User: The target is a type II toxin-antitoxin system RelE/ParE family toxin from Aquibium.

Target sequence: MKIRLTRAASDEIQDIYGYLAIQLPSARAGFEERLLQVLRDIRDFPETGRATDKASVRIRNTRPYPYLIYFRTSASEVVVVRVLHGARDPKLCPPDLASRYP

Starting nanobody, numbered sequentially: QVQLVESGGGSVQAGGSLRLSCAASGTTFGITLYGWFRQAPGKEREGVAALSVRRGTTYYADSVKGRFTVSLDNAKNTVYLQMNSLKPEDTALYYCAAFAKAYTADGILYLTPYWGQGTQVTVSA

Advisor: All structures and effects here come from computation, not from experiment.

User: In the first trial, do p.Asp106Trp and p.Tyr110Trp leave binding intact?

Advisor: No, they are predicted to impair it. In CDR3, Asp106 forms salt bridges with target Arg40 and Arg43. Tryptophan packs against both, but cannot pair with their charges, a likely cost. Trp110 keeps tyrosine's contact with target Leu36 and adds Glu32. The starting design remains the current lead.

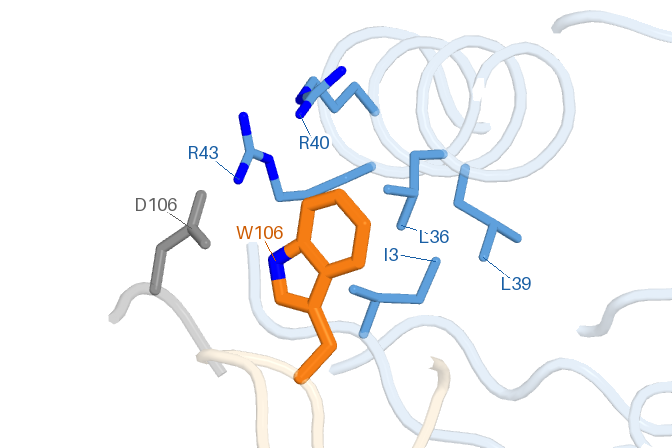
Position 106 in p.Asp106Trp, with the old side chain gray, the new one orange, and target residues including Arg40 and Arg43 blue. The close-ups each come from a single predicted structure, whose polar contacts are dashed; only those that persist from model to model count as bonds in the text.

User: Do p.Ser52Arg and p.Ala100Lys reduce affinity?

Advisor: No, they raise predicted affinity greatly. In CDR2, Ser52 only grazes target Asp15, whereas arginine forms salt bridges with Asp11 and Asp15, hydrogen-bonds to the Asp11 backbone and packs against Gln14. CDR3 position 100 has no steady contact either way. Arginine's fit to this acidic patch is the likelier explanation, though it is not tested alone. Both mutations enter the current lead.

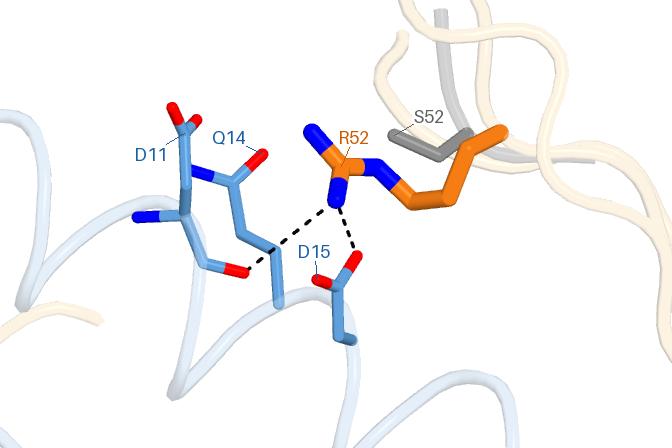
The p.Ser52Arg site, with target Asp11, Gln14 and Asp15.

User: Do p.Gly30Asn and p.Leu109Phe raise, lower or preserve binding?

Advisor: They lower it in the model. CDR1 position 30 makes no lasting contact before or after. In CDR3, Phe109 keeps leucine's packing on target Ile13 and Gln14, but loses Leu5 and a backbone hydrogen bond to Tyr17. The ring may sit poorly among these neighbours, or losing glycine may strain CDR1.

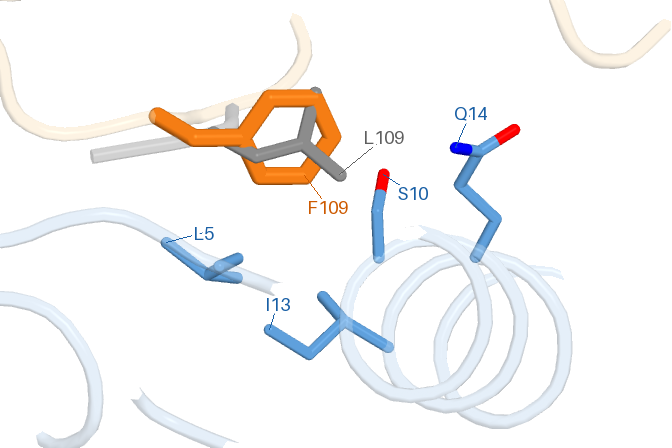
The p.Leu109Phe site, with target Leu5, Ser10, Ile13 and Gln14.

User: How do p.Phe29Ser and p.Thr104Leu alter recognition of the target?

Advisor: Predicted recognition worsens sharply. Position 29 in CDR1 has no steady contact, and 104 in CDR3 only brushes target Arg40 with either side chain. Those contacts don't explain the drop; perhaps Phe29 supports its own loop.

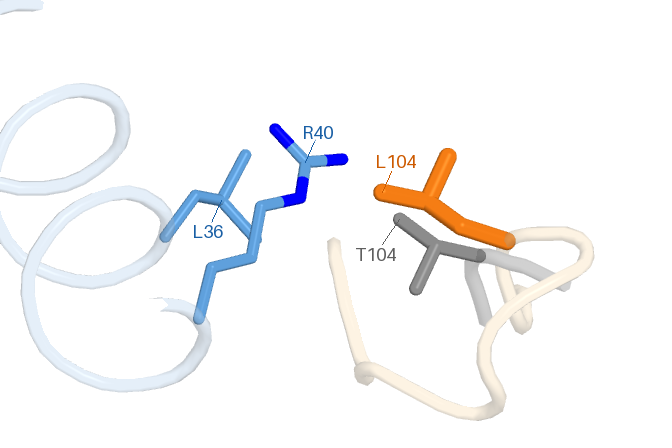
The p.Thr104Leu site, with target Leu36 and Arg40.

User: After p.Arg55Phe and p.Tyr110Gln, does the nanobody bind more or less avidly?

Advisor: Much less avidly, the model suggests. CDR2's Arg55 forms salt bridges with target Asp11 and Asp15, while phenylalanine hardly reaches Asp11. Gln110 also gives up tyrosine's packing against target Glu32. Either loss could matter.

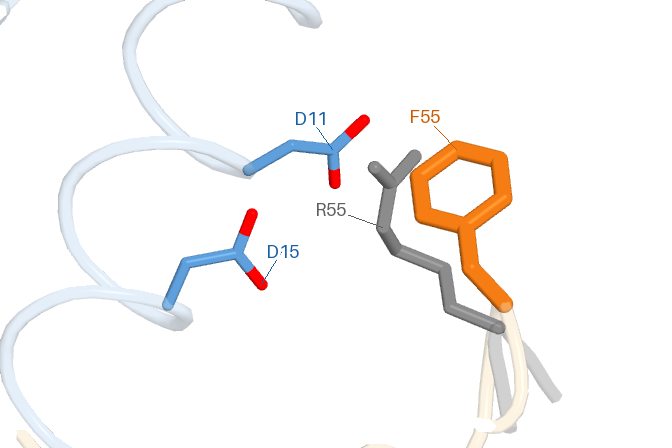
The p.Arg55Phe site, with target Asp11 and Asp15.

User: Do p.Tyr59Arg and p.Lys101Tyr leave binding intact?

Advisor: Yes, predicted binding is essentially untouched. In CDR2, Arg59 keeps tyrosine's packing on target Gly18 and Tyr19, but loses Ile22 and a hydrogen bond to the Asp15 backbone. In CDR3, Tyr101 trades lysine's contact with target Gln14 for packing on Leu5 and Ser10 and hydrogen bonding to Ser10. Gain and loss may cancel, and neither mutation is kept.

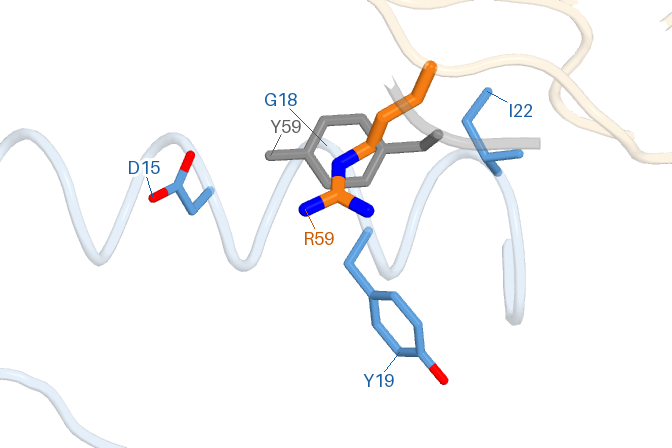
The p.Tyr59Arg site, with target Asp15, Gly18, Tyr19 and Ile22.

User: Do p.Thr32Tyr and p.Tyr110Trp reduce affinity?

Advisor: Yes, predicted affinity falls steeply. CDR1's Thr32 hydrogen-bonds to target Gln14; tyrosine packs on Gln14 and Tyr17 but loses that bond. Trp110 shifts from target Glu32 to Leu36, and binder Leu109 loses target Leu5. The larger rings may displace their neighbours.

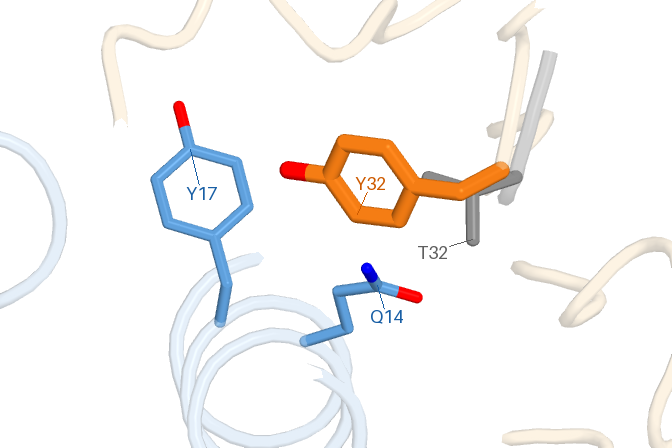
The p.Thr32Tyr site, with target Gln14 and Tyr17.

User: Do p.Ala50Ile and p.Leu111His raise, lower or preserve binding?

Advisor: They lower predicted binding markedly. CDR2's Ile50 adds target Gly18 and Ala21 to alanine's Ile22 contact. CDR3's His111 keeps leucine's packing on target Tyr17 and adds hydrogen bonds to Gln14 and Glu32. However, binder Leu33, Phe37 and Tyr59 lose target Gly18, Ile22 and Tyr19, respectively. Isoleucine may crowd that helix, or histidine may be costly to bury.

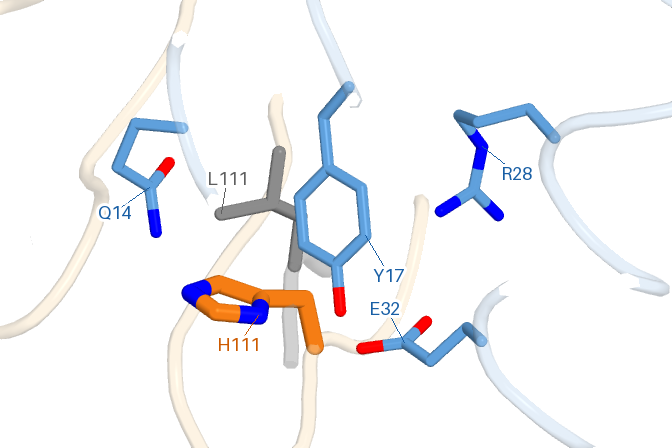
The p.Leu111His site, with target Gln14, Tyr17, Arg28 and Glu32.

User: How do p.Lys101Asn and p.Ile108Met alter recognition?

Advisor: It becomes much worse in the prediction. The shorter Asn101 loses target Gln14. In CDR3, Ile108 sits against target Ile3, Leu36, Leu39 and Arg40, and methionine lets go of Leu36. A flexible chain may fill this largely hydrophobic patch less well, though the two effects can't be separated.

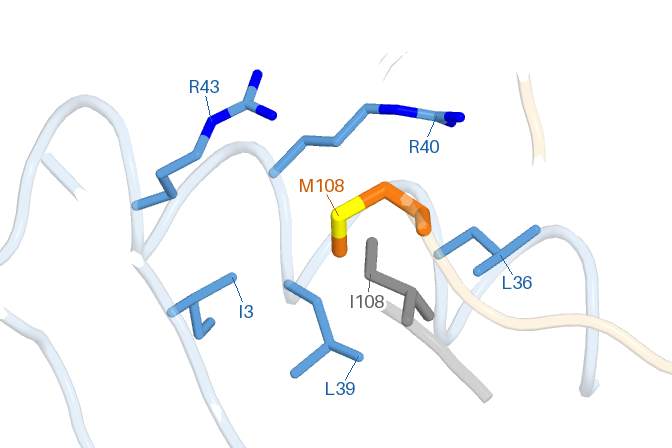
The p.Ile108Met site, with target Ile3, Leu36, Leu39, Arg40 and Arg43.

User: After p.Gly107Gln and p.Ile108Leu, is binding more or less avid?

Advisor: Far less avid, by prediction, and the complex is too uncertain to read contacts from. In the current lead, CDR3's Gly107 lies just beside target Ile3 and Leu5. A side chain there might clash or disfavor the loop's shape, but that is conjecture.

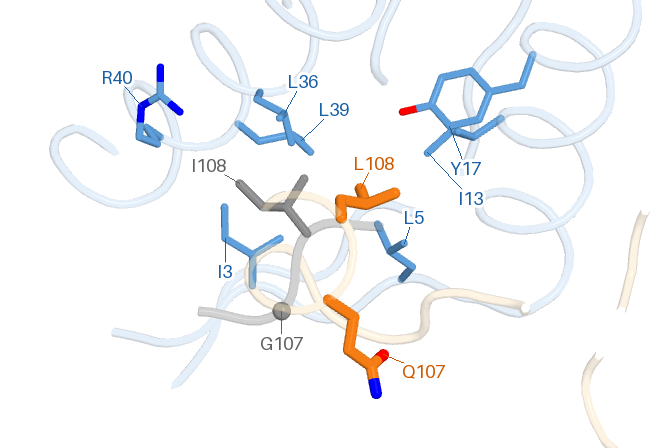
The p.Gly107Gln and p.Ile108Leu sites, with target residues including Ile3, Leu5, Leu36 and Leu39.

User: Do p.Ile108Leu and p.Leu109Phe leave binding intact?

Advisor: Yes, and they are predicted to improve it. Leu108 keeps isoleucine's contacts and adds target Leu5. Phe109 retains target Leu5, Ile13 and Gln14 and adds Ser10, although its backbone hydrogen bond to Tyr17 goes. Each mutation fared poorly with another partner, so these neighbours may fit best together, or the earlier partners may have caused the losses. Both enter the current lead.

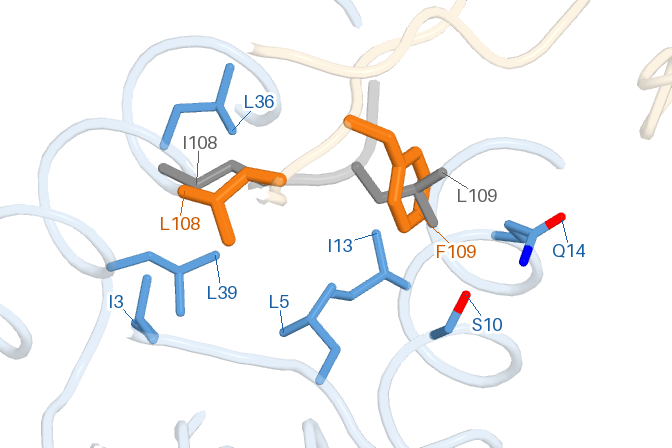
The p.Ile108Leu and p.Leu109Phe sites, with target residues including Leu5, Ser10, Ile13 and Leu36.

User: Do p.Arg55Thr and p.Leu108Asn reduce affinity?

Advisor: Yes, computed affinity drops a long way. Thr55 loses arginine's packing on target Asp11 and its salt bridge with Asp15. Asn108 retains only target Leu39, and binder Asp106 loses its salt bridge with target Arg40. Removing a matched charge and putting an amide in a greasy patch probably both hurt.

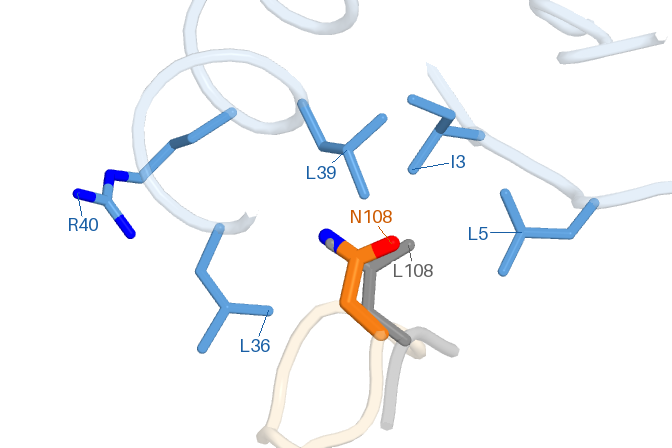
The p.Leu108Asn site, with target Ile3, Leu5, Leu36, Leu39 and Arg40.

User: Do p.Leu33Phe and p.Arg52Leu raise, lower or preserve binding?

Advisor: They preserve it in the model. Leu52 gives up arginine's salt bridges but packs on target Gln14 and Asp15. In CDR1, Phe33 extends leucine's contact with target Gly18 to Tyr17 and Ala21. The added packing may compensate, so Arg52 appears replaceable in this setting. The current lead is unchanged.

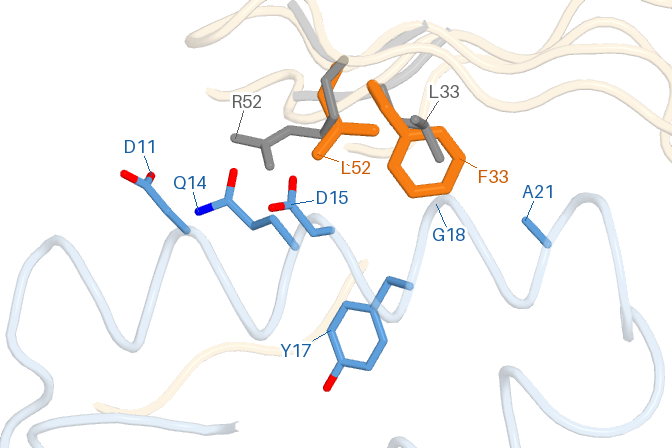
The p.Arg52Leu and p.Leu33Phe sites, with target residues including Asp11, Asp15, Tyr17 and Ala21.

User: How do p.Tyr59Trp and p.Phe109Leu alter recognition?

Advisor: Modelled recognition worsens. Trp59 still covers target Gly18, Tyr19 and Ile22, but no longer hydrogen-bonds to the Asp15 backbone. Leu109 makes only glancing contacts, and binder Leu108 loses target Ile3 and Leu5. This fits the idea that Leu108 and Phe109 support each other, without isolating it.

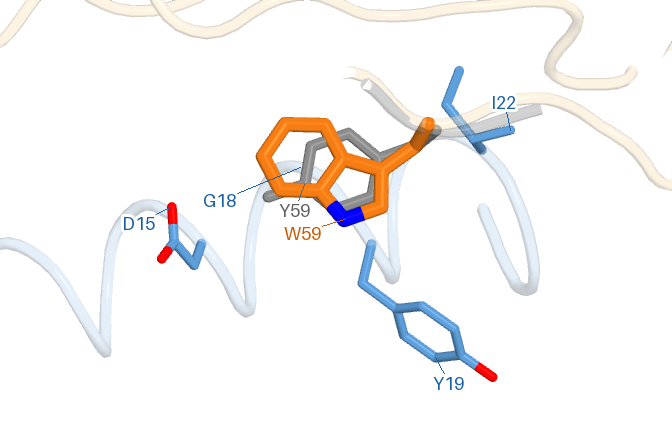
The p.Tyr59Trp site, with target Asp15, Gly18, Tyr19 and Ile22.

User: After p.Thr104Trp and p.Phe109Tyr, is binding more or less avid?

Advisor: Less avid, according to the prediction. Trp104 packs against target Arg40, which threonine only skims. Tyr109 hydrogen-bonds to target Gln14 but loses phenylalanine's packing there and on Leu5, Ser10 and Ile13. Its hydroxyl may keep the ring from settling against that partly nonpolar surface.

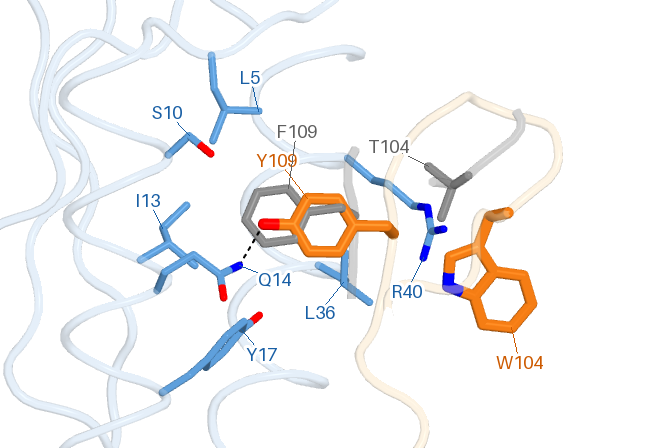
The p.Phe109Tyr and p.Thr104Trp sites, with target residues including Leu5, Ile13, Gln14 and Arg40.

User: Do p.Tyr59Leu and p.Leu108Ile leave binding intact?

Advisor: No, they are predicted to impair it severely. Leu59 loses target Ile22 and the hydrogen bond to the Asp15 backbone. Ile108 touches target Arg43 but leaves Ile3 and Leu5, while binder Phe109 loses target Ser10. Both the shorter reach at 59 and the altered branching at 108 may contribute.

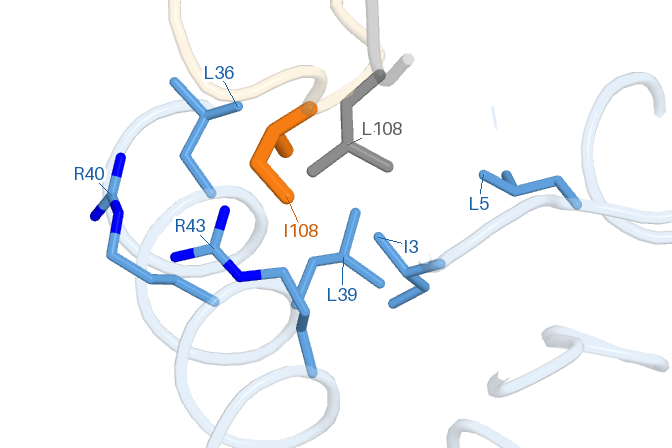
The p.Leu108Ile site, with target Ile3, Leu5, Leu36, Leu39, Arg40 and Arg43.

User: Do p.Arg52Tyr and p.Lys101Gln reduce affinity?

Advisor: Yes, expected affinity falls. Tyr52 hydrogen-bonds to target Asp11 and packs on Asp11 and Gln14, but forms no salt bridges. Gln101 scarcely reaches target Gln14. Position 52 also lost its charge in the neutral trial with Phe33, so the difference may be the absence of that extra packing, or the loss of Lys101.

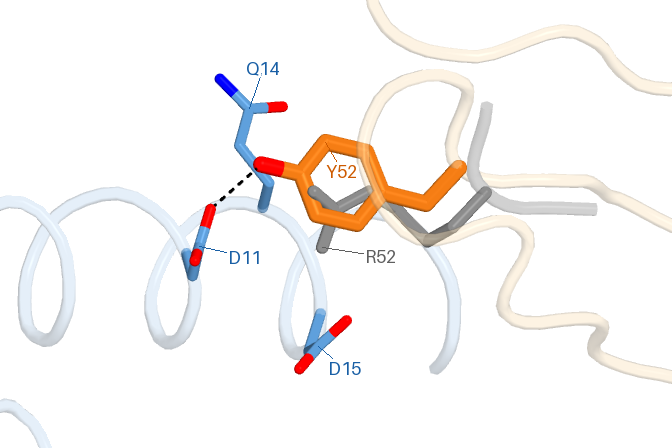
The p.Arg52Tyr site, with target Asp11, Gln14 and Asp15.

User: Do p.Ala50Ser and p.Leu108Phe raise, lower or preserve binding?

Advisor: They preserve predicted binding. Ser50 touches target Ile22 as alanine does. Phe108 holds target Ile3, Leu36 and Leu39 but loses Leu5 and Arg40, while the backbone of binder Phe109 regains its hydrogen bond to target Tyr17. A small residue at 50 and a hydrophobic ring at 108 seem tolerated together, but neither is kept.

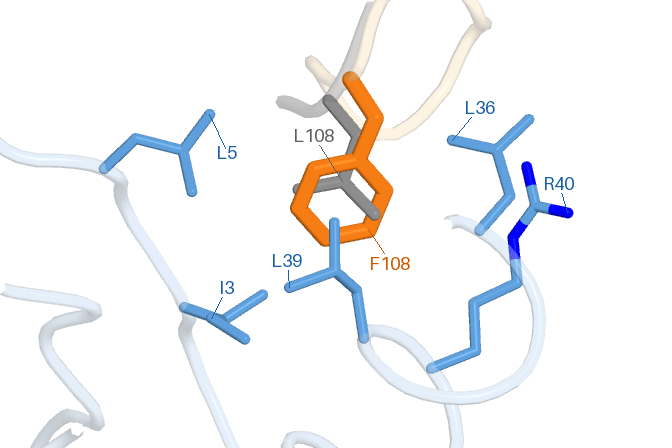
The p.Leu108Phe site, with target Ile3, Leu5, Leu36, Leu39 and Arg40.

User: Which design is best overall?

Advisor: The one carrying p.Ser52Arg, p.Ala100Lys, p.Ile108Leu and p.Leu109Phe. It is predicted to bind far better than the start, with a confidently modelled interface.

Its sequence is: QVQLVESGGGSVQAGGSLRLSCAASGTTFGITLYGWFRQAPGKEREGVAALRVRRGTTYYADSVKGRFTVSLDNAKNTVYLQMNSLKPEDTALYYCAAFKKAYTADGLFYLTPYWGQGTQVTVSA

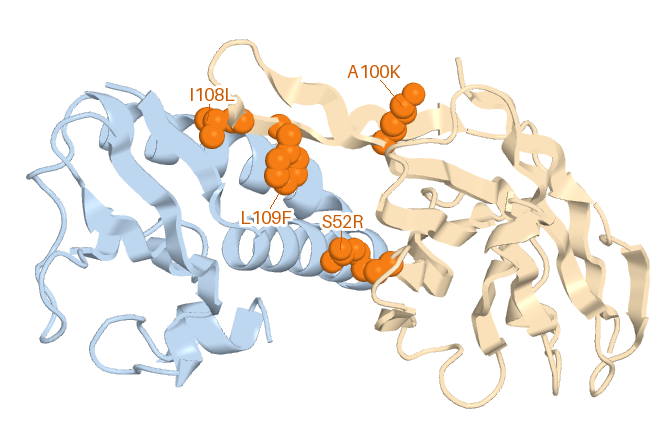
The final complex, with the target pale blue, the binder pale orange and the side chains changed by p.Ser52Arg, p.Ala100Lys, p.Ile108Leu and p.Leu109Phe as orange spheres.

User: What does this target want from a binder?

Advisor: Mutations came in pairs, so single-position preferences are inferences. The predictions favor positive charge facing target Asp11 and Asp15, from binder Arg52 and Arg55, although Leu52 is tolerated alongside Phe33. They favor negative charge at binder 106, facing target Arg40 and Arg43.

They also favor hydrophobic packing from CDR3: binder Leu108 against target Ile3, Leu5, Leu36 and Leu39, with Phe109 beside it on target Leu5, Ser10, Ile13 and Gln14. Binder Tyr59 suits the helix around target Gly18 and Ile22, offering both a ring and a hydroxyl. Binder Thr32, Tyr110 and Leu111, which meet target Gln14, Glu32 and Tyr17 respectively, look best left alone.

The predictions argue against removing the charge at binder 55 or 106, adding polar groups at 108 or 109, and adding bulk at 32, 50 or 107. Extra contacts at a mutated position are no guarantee of a gain, particularly when other binder residues lose theirs.